# Nanobody substitutions against an IS3 family transposase

Target, an IS3 family transposase sequence from Streptomycetaceae: MPAPRKYPDELRERAVREVRSTGRPVTHVARDLGIHKEALRSWVRQAEADAGERDDRLTSSELEELKQLRKENAELRRANEILKAASVFFAQEIDRPRTRPSR

Starting nanobody (VHH): DVQLVESGGGLVQPGGSLRLSCVASGFTFSDYGMGWVRQAPGKGLEWVSDIYGFGTASYADSVKGRFAISRDNAKNTLYLQMNRLKPEDTAVYYCARHSGDDDDPEVYYIDIAGQGTQVTVSS

Modelled complex:
């Protein structure tokens, strides 16, 4: 069976424009387009957020920044674990009892 | 009882044209996105084209500019106009209805229900 597909960007843009420019109910526009009504509802809410018409959802720009910050945080956490391991190693080398040759 | 009946395939020379038809029944045709997939001999299914409402359509890169998808909601019929056919277009072509996923509404699956129609491009 083919893998699931995402709705194309041009369809999303057309659908949102149809709802916003005409004021038609989301359910009617979604039916006319043959797409899931909850997908269209989500897209309209995102467009409202991006236009500054709502503040209960991050803008697309804010979501991309969050994604990038999470990626950077993971990288910094990995680097910190490396530095921690190196610091433990060096601390162990400094505090390691010296062995004296036996005769 | 979703039924999709494909027709219009055949043997054609490279550079030729064919028009595929798919007659749908058992559901409200105008409420669904539709599309075409194909299966070349010994290969898996390959997406070809989708059509939505308001005439919005998308195409695989391999057929863009050569194929045109269309639909006639009054006749419950989906079409695929195939121009400048190449040997690599040889496949069984299936009509497909989109189905949504309530758990992930931004994705859809392609449902095949018919026997397909054979297109063979050979000299």
């Amino acid at each position: 069976m083919p893998a699931p597909r995402k709705y194309p960007d041009e369809l999303r843009e057309r659908a949102v424009r149809e709802v916003r420019s005409t004021g038609r109910p989301v359910t009617h526009v979604a039916r006319d387009l043959g797409i899931h009504k909850e997908a269209l509802r989500s897209w309209v809410r995102q467009a409202e957020a991006d236009a500054g018409e709502r503040d209960d959802r991050l803008t697309s720009s804010e979501l991309e920044e969050l994604k990038q910050l999470r990626k950077e945080n993971a990288e910094l956490r990995r680097a910190n674990e490396i530095l921690k391991a190196a610091s433990v190693f060096f601390a162990q080398e400094i505090d390691r009892p010296r062995t004296r040759p036996s005769r | 009882d979703v039924q999709l009946v494909e027709s219009g395939g055949g043997l054609v020379q490279p550079g030729g044209s064919l028009r595929l038809s798919c007659v749908a029944s058992g559901f409200t045709f105008s409420d669904y996105g539709m599309g075409w997939v194909r299966q070349a001999p010994g290969k898996g299914l390959e997406w070809v084209s989708d059509i939505y409402g308001f005439g919005t359509a998308s195409y695989a890169d391999s057929v863009k500019g050569r194929f045109a998808i269309s639909r006639d909601n009054a006749k419950n019929t989906l079409y695929l106009q195939m121009n400048r056919l190449k040997p690599e277009d040889t496949a069984v072509y299936y009509c497909a209805r989109h189905s949504g996923d309530d758990d992930d509404p931004e994705v859809y699956y392609i449902d095949i229900a018919g026997q397909g129609t054979q297109v063979t491009v050979s000299s």

The site includes the target's N-terminal loop (M1 to P8), a helical face bearing E10, L11, R12, R14 and E18, and the stretch from R31 to W43. Numbering is sequential along each chain, not by an antibody scheme.

All structures and outcomes here are computed, not measured. Each mutant is built on and compared with the incumbent, the best design so far. Substitutions are always in the binder.

## G33A+S58F

Binder G33 makes a backbone hydrogen bond with target G34, while S58 has no stable contact. Taken as a pair, the substitutions are predicted to favor binding, and both carry forward.

F58 lies against target P8, E10 and L11, and A33 trades the hydrogen bond for packing against G34. The added nonpolar contact probably outweighs the losses, which include binder D50's salt bridge to target R5.

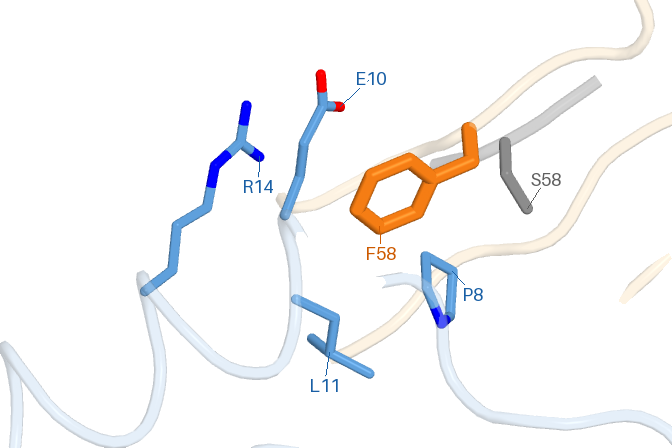
S58F beside target P8, E10 and L11, with the old side chain gray, the new one orange and target residues blue. These views use one predicted model apiece and draw its polar contacts as dashes; the text goes by what most predictions agree on, which may be fewer bonds.

## P105R+Y108E+Y109M

Binder P105 touches target H36, E38 and A39, Y108 hydrogen-bonds to target R5 and lies along R5 to Y7, and Y109 meets target P4. This mutant is predicted to engage the target far less tightly than the incumbent.

No reliable pose emerges. Losing a rigid proline and two aromatic rings may undermine this binder loop, CDR3.

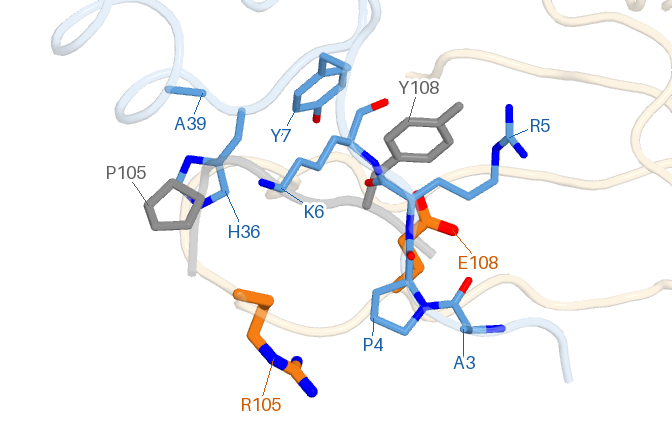
Y108E and P105R overlaid on the incumbent's pose, near target R5, Y7 and H36.

## F58P+D102H

Binder F58 covers target P8, E10 and L11, and D102 hydrogen-bonds to target H36. Following these substitutions, predicted binding is reduced.

P58 only grazes target P8, and H102 loses the bond to H36. Either loss could account for the decline.

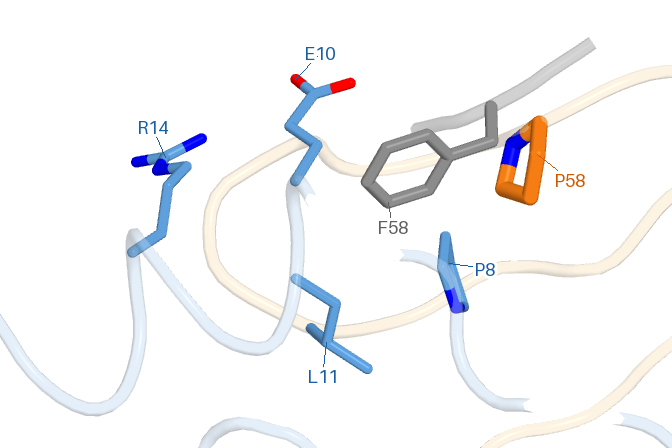
F58P beside target P8, E10 and L11.

## P105E+E106D+Y109L

Binder P105 rests against target H36, E38 and A39, E106 hydrogen-bonds to target W43, and Y109 touches target P4. Once these substitutions are made, the binder is expected to grip far more loosely than the incumbent.

Its placement is uncertain. E105 may be repelled by target E38, and the shorter D106 may not reach W43.

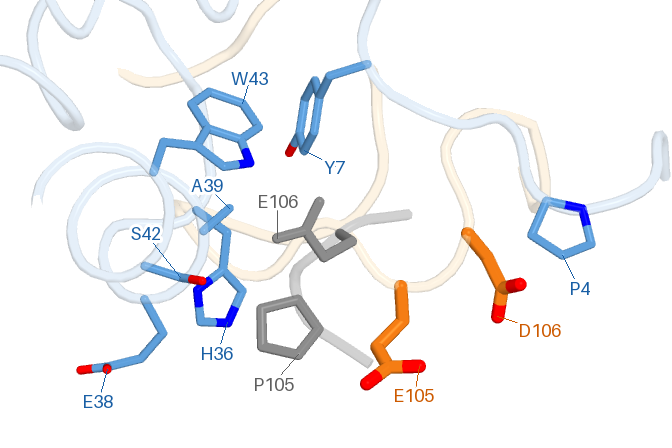
E106D and P105E overlaid on the incumbent's pose, near target H36, E38 and W43.

## Y52F+T56E

Binder Y52 sits against target Y7, L11 and I35, while T56 just brushes target L11 and R14. With this pair engineered in, the target is predicted to find the binder a tighter partner, and the mutant becomes the incumbent.

F52 keeps the same neighbors without the hydroxyl. E56 packs against target L11 and R14 and forms a salt bridge with the latter, so its longer reach may help. Salt bridges also form from binder D50 to target R5 and from binder E106 to target R12.

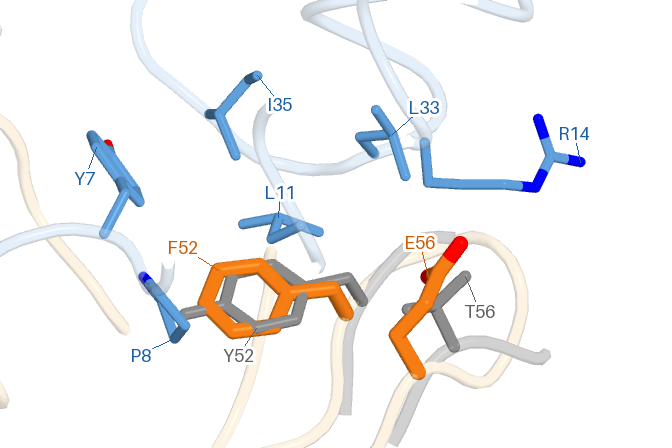
Y52F and T56E among target Y7, L11, R14 and I35.

## F54Y+D111W

Binder F54 nestles among target R14, E18, D32 and L33, and D111 scarcely reaches target M1. The prediction for this pair is severely impaired binding.

With no dependable pose, the cause is unclear. The added hydroxyl or the bulky tryptophan may not fit.

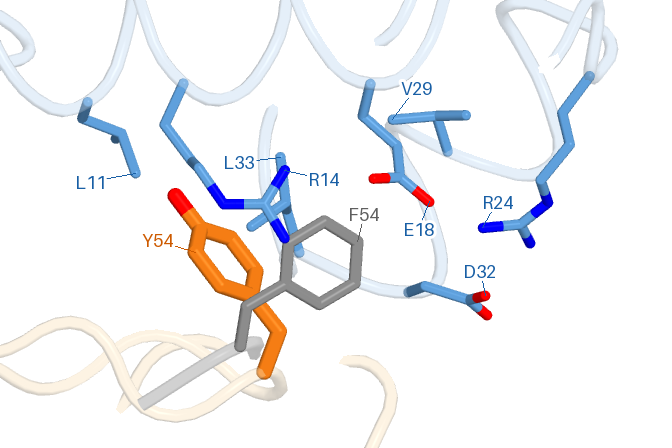
F54Y overlaid on the incumbent's pose, near target R14, E18, D32 and L33.

## D31E+Y32L+V107D

Binder D31 touches target R31, Y32 grazes target G34, and V107 lies against target P4 and R5. Taken together, the substitutions are predicted to strongly disfavor binding.

The complex cannot be modelled with confidence. One possible cost is burying the charge of D107 against the target's proline.

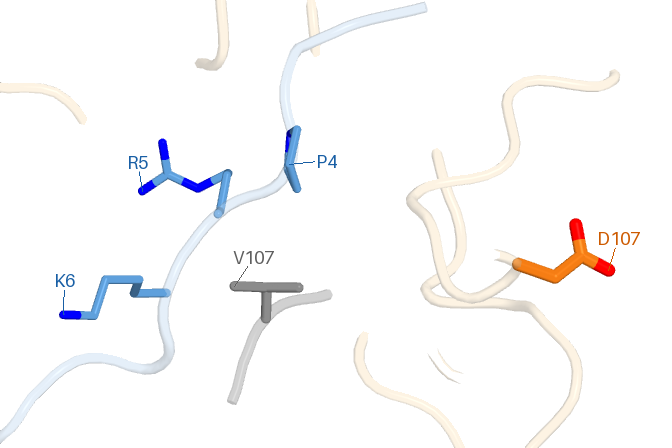
V107D overlaid on the incumbent's pose, near target P4, R5 and K6.

## A33H+F58K

Binder A33 abuts target G34, and F58 covers target P8, E10 and L11. The binder bearing this pair is predicted to engage far less tightly than the incumbent.

Its contacts are uncertain. Histidine may crowd target G34, and lysine probably replaces the ring's flat surface poorly, even with target E10 nearby.

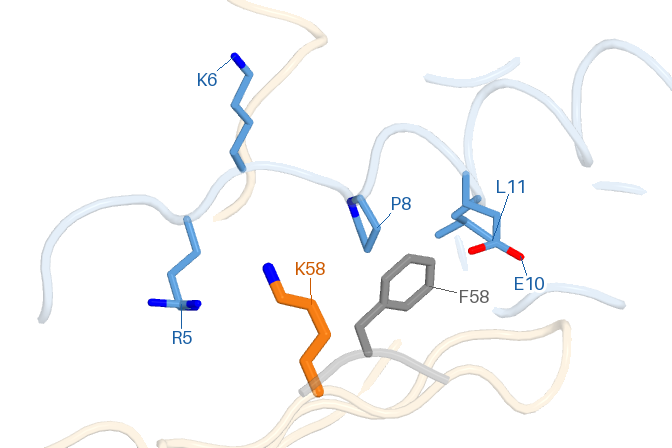
F58K with target P8, E10 and L11.

## F52L+E106V

Binder F52 contacts target Y7, L11 and I35, while E106 pairs with target R12 and hydrogen-bonds to W43. Following these substitutions, predicted binding is sharply reduced.

No trustworthy pose results. Valine cannot make glutamate's polar side-chain interactions, and leucine may underfill the ring's space.

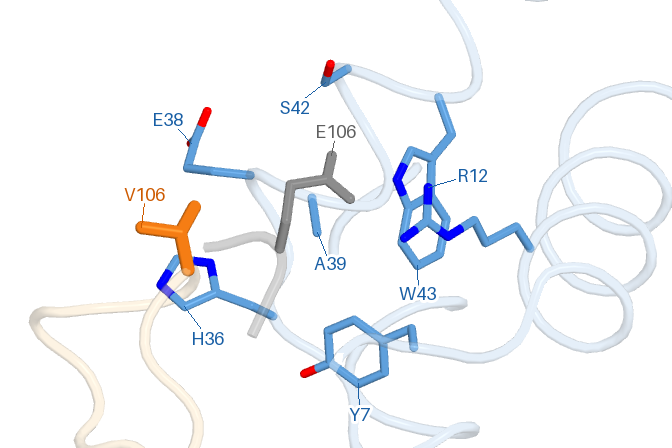
E106V overlaid on the incumbent's pose, near target Y7, R12 and W43.

## D31Y+E56M+I110L

Binder D31 touches target R31, E56 contacts target L11 and pairs with R14, and I110 leans on target R5. Once these substitutions are made, the binder is expected to grip more tightly than the incumbent, and all three carry forward.

Y31 still touches target R31, L110 makes only glancing contacts, and binder F52 gains target P8. M56 spans target E10, L11 and R14, suggesting that packing here can stand in for the salt bridge, though its effect is not isolated.

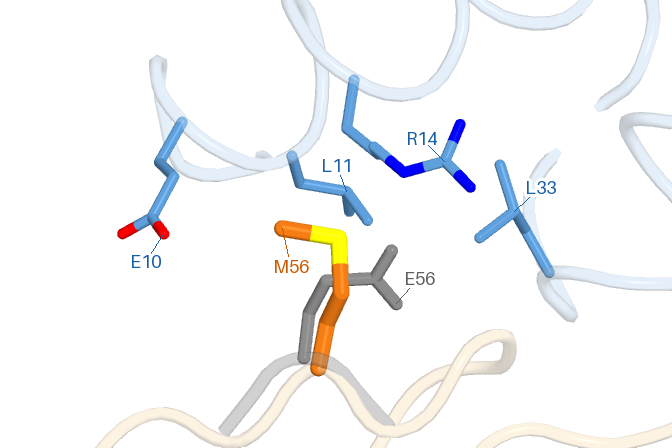
E56M beside target E10, L11 and R14.

## F52Y+D101N+Y108E

Binder F52 contacts target Y7, P8, L11 and I35, D101 grazes target H36, and Y108 lines target R5 to Y7. With these changes, the target is predicted to find the binder a looser partner.

Y52 and N101 keep their predecessors' contacts. E108 retains the backbone bond to target R5 but loses the other hydrogen bond and the K6 contact, while binder E106 releases target Y7 and R12. These CDR3 losses are the likeliest cause.

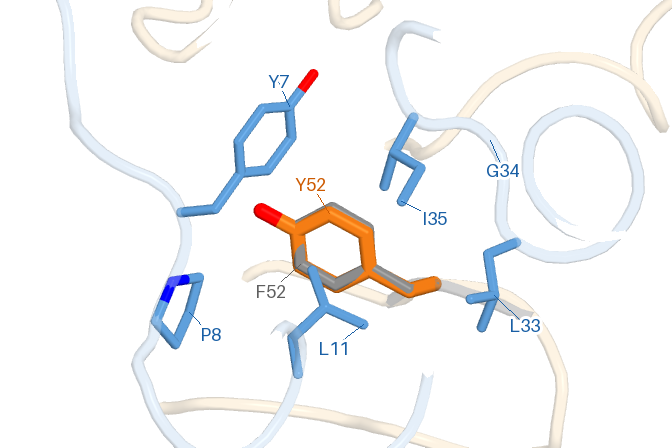
F52Y among target Y7, P8, L11 and I35.

## F54E+M56Y+Y108Q

Binder F54 touches target R14, E18, D32 and L33, M56 spans target E10, L11 and R14, and Y108 lines target R5 to Y7. The computed result is greatly impaired binding.

E54 keeps only target L33, perhaps repelled by E18 and D32. Q108 holds its backbone bond but packs only against target Y7. A new hydrogen bond from Y56 to target R14 apparently cannot compensate.

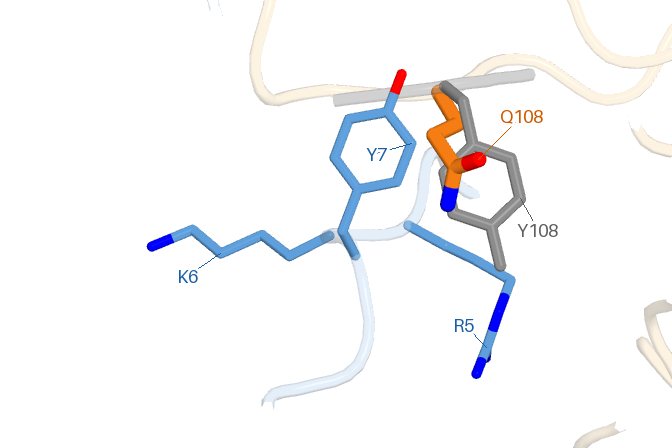
Y108Q beside target R5, K6 and Y7.

## G53E+F54Y+Y109W

Binder G53 makes a backbone hydrogen bond with target L33, F54 touches target R14, E18, D32 and L33, and Y109 meets target P4. Taken together, the substitutions are predicted to weigh heavily against binding.

E53 touches target D32 and L33 but loses the backbone bond, Y54 loses target E18 and D32, and W109 stays on P4. The turn at binder 53 and 54 may have little room for extra atoms.

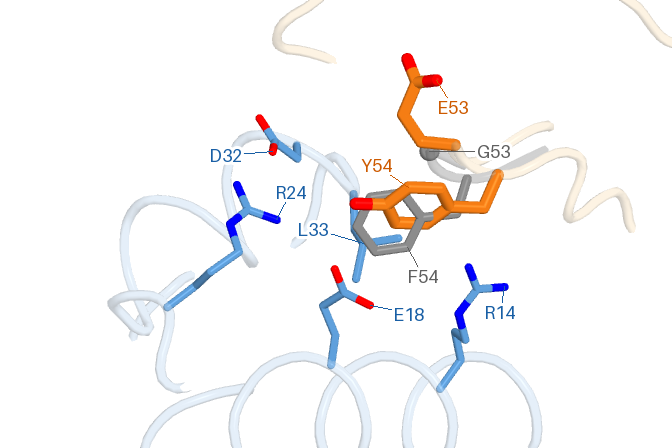
F54Y and G53E near target R14, E18, D32 and L33.

## Y31A+F54M

Binder Y31 rests on target R31, and F54 sits among target R14, E18, D32 and L33. This mutant is predicted to engage about as tightly as the incumbent, which stays in place.

A31 only skims target R31 and G34, and M54 keeps target E18 and L33. Neither ring seems essential, and a flexible hydrophobic side chain may suffice at 54.

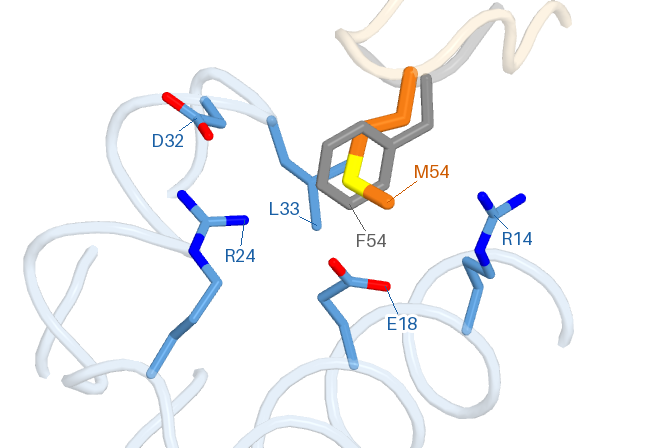
F54M near target R14, E18, D32 and L33.

## G100F+Y108R

Binder G100 lightly touches target H36, and Y108 lines target R5 to Y7. Following these substitutions, modelled binding is reduced.

F100 packs against target I35 and H36, but binder D102 loses its bond to H36. R108 hydrogen-bonds to the target backbone yet puts positive charge beside target R5, which loses its salt bridge to binder D50. Repulsion plausibly contributes.

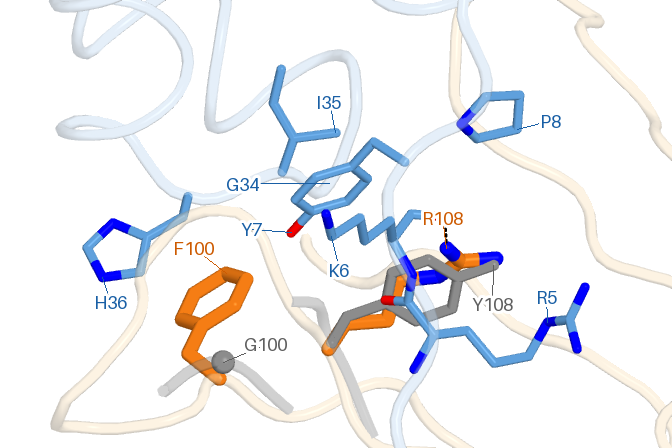
Y108R and G100F near target R5, Y7, I35 and H36.

## F52L+D102T+V107Q

Binder F52 contacts target Y7, P8, L11 and I35, D102 hydrogen-bonds to target H36, and V107 touches target P4. Once these are replaced, the binder is expected to grip far more loosely than the incumbent.

No clear binding mode shows why. Leucine may again fill the nonpolar patch poorly, but either accompanying substitution could be responsible.

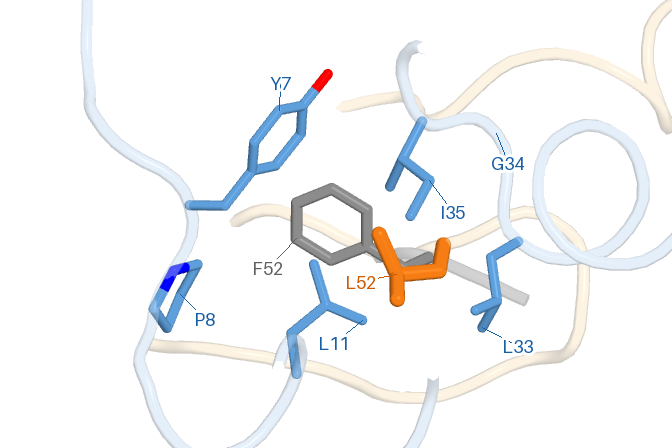
F52L overlaid on the incumbent's pose, near target Y7, P8, L11 and I35.

## E106T+Y108D

Binder E106 bonds with target Y7, R12 and W43, and Y108 lines target R5 to Y7. With this pair engineered in, the target is predicted to find the binder a much looser partner.

T106 makes only faint contacts, and D108 keeps just the backbone bond to target R5 and packing against Y7. Both side chains are probably too short to replace the originals.

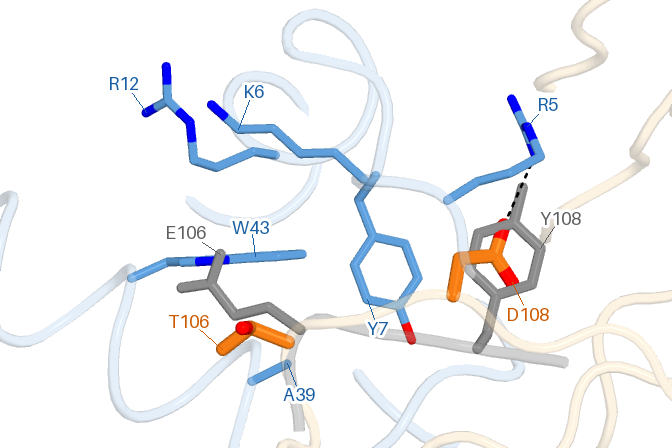
E106T and Y108D near target R5, Y7, R12 and W43.

## G33A+S58F+Y52F+T56M+D31Y+I110L

The best design overall is predicted to bind far better than the start, with a confidently modelled interface: DVQLVESGGGLVQPGGSLRLSCVASGFTFSYYAMGWVRQAPGKGLEWVSDIFGFGMAFYADSVKGRFAISRDNAKNTLYLQMNRLKPEDTAVYYCARHSGDDDDPEVYYLDIAGQGTQVTVSS

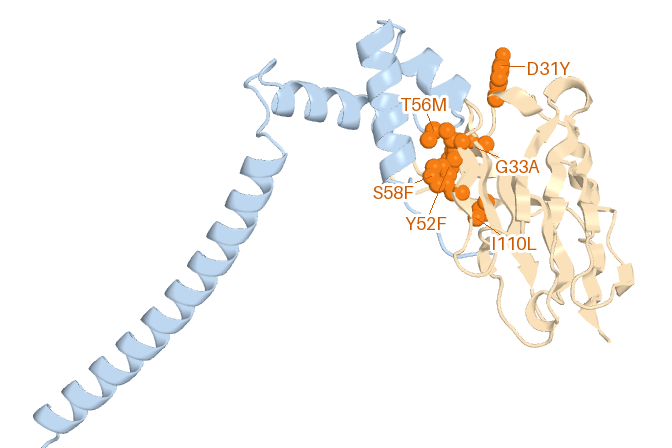
The final complex, with the target pale blue, the binder pale orange and side chains that differ from the start as orange spheres.

## What the target wants from a binder

The predictions favor nonpolar cover around target P8 and L11, supplied by binder F52, M56 and F58. Nearby, they favor a small residue at binder 33, glycine at 53 for the backbone bond to target L33, and phenylalanine or methionine at 54. Binder position 31 appears more tolerant.

In CDR3, they favor Y108 along target R5 to Y7, E106 reaching target R12 and W43, and D102 bonded to target H36. Binder P105, V107 and Y109 add packing, and outside that loop binder D50 pairs with target R5.

Mutants are predicted to fare worse when they replace Y108, shorten E106, put leucine at 52 or tyrosine at 54, or add charge at binder 53, 54, 58, 105 or 107. Every mutant combines substitutions, so these preferences at individual positions remain inferences.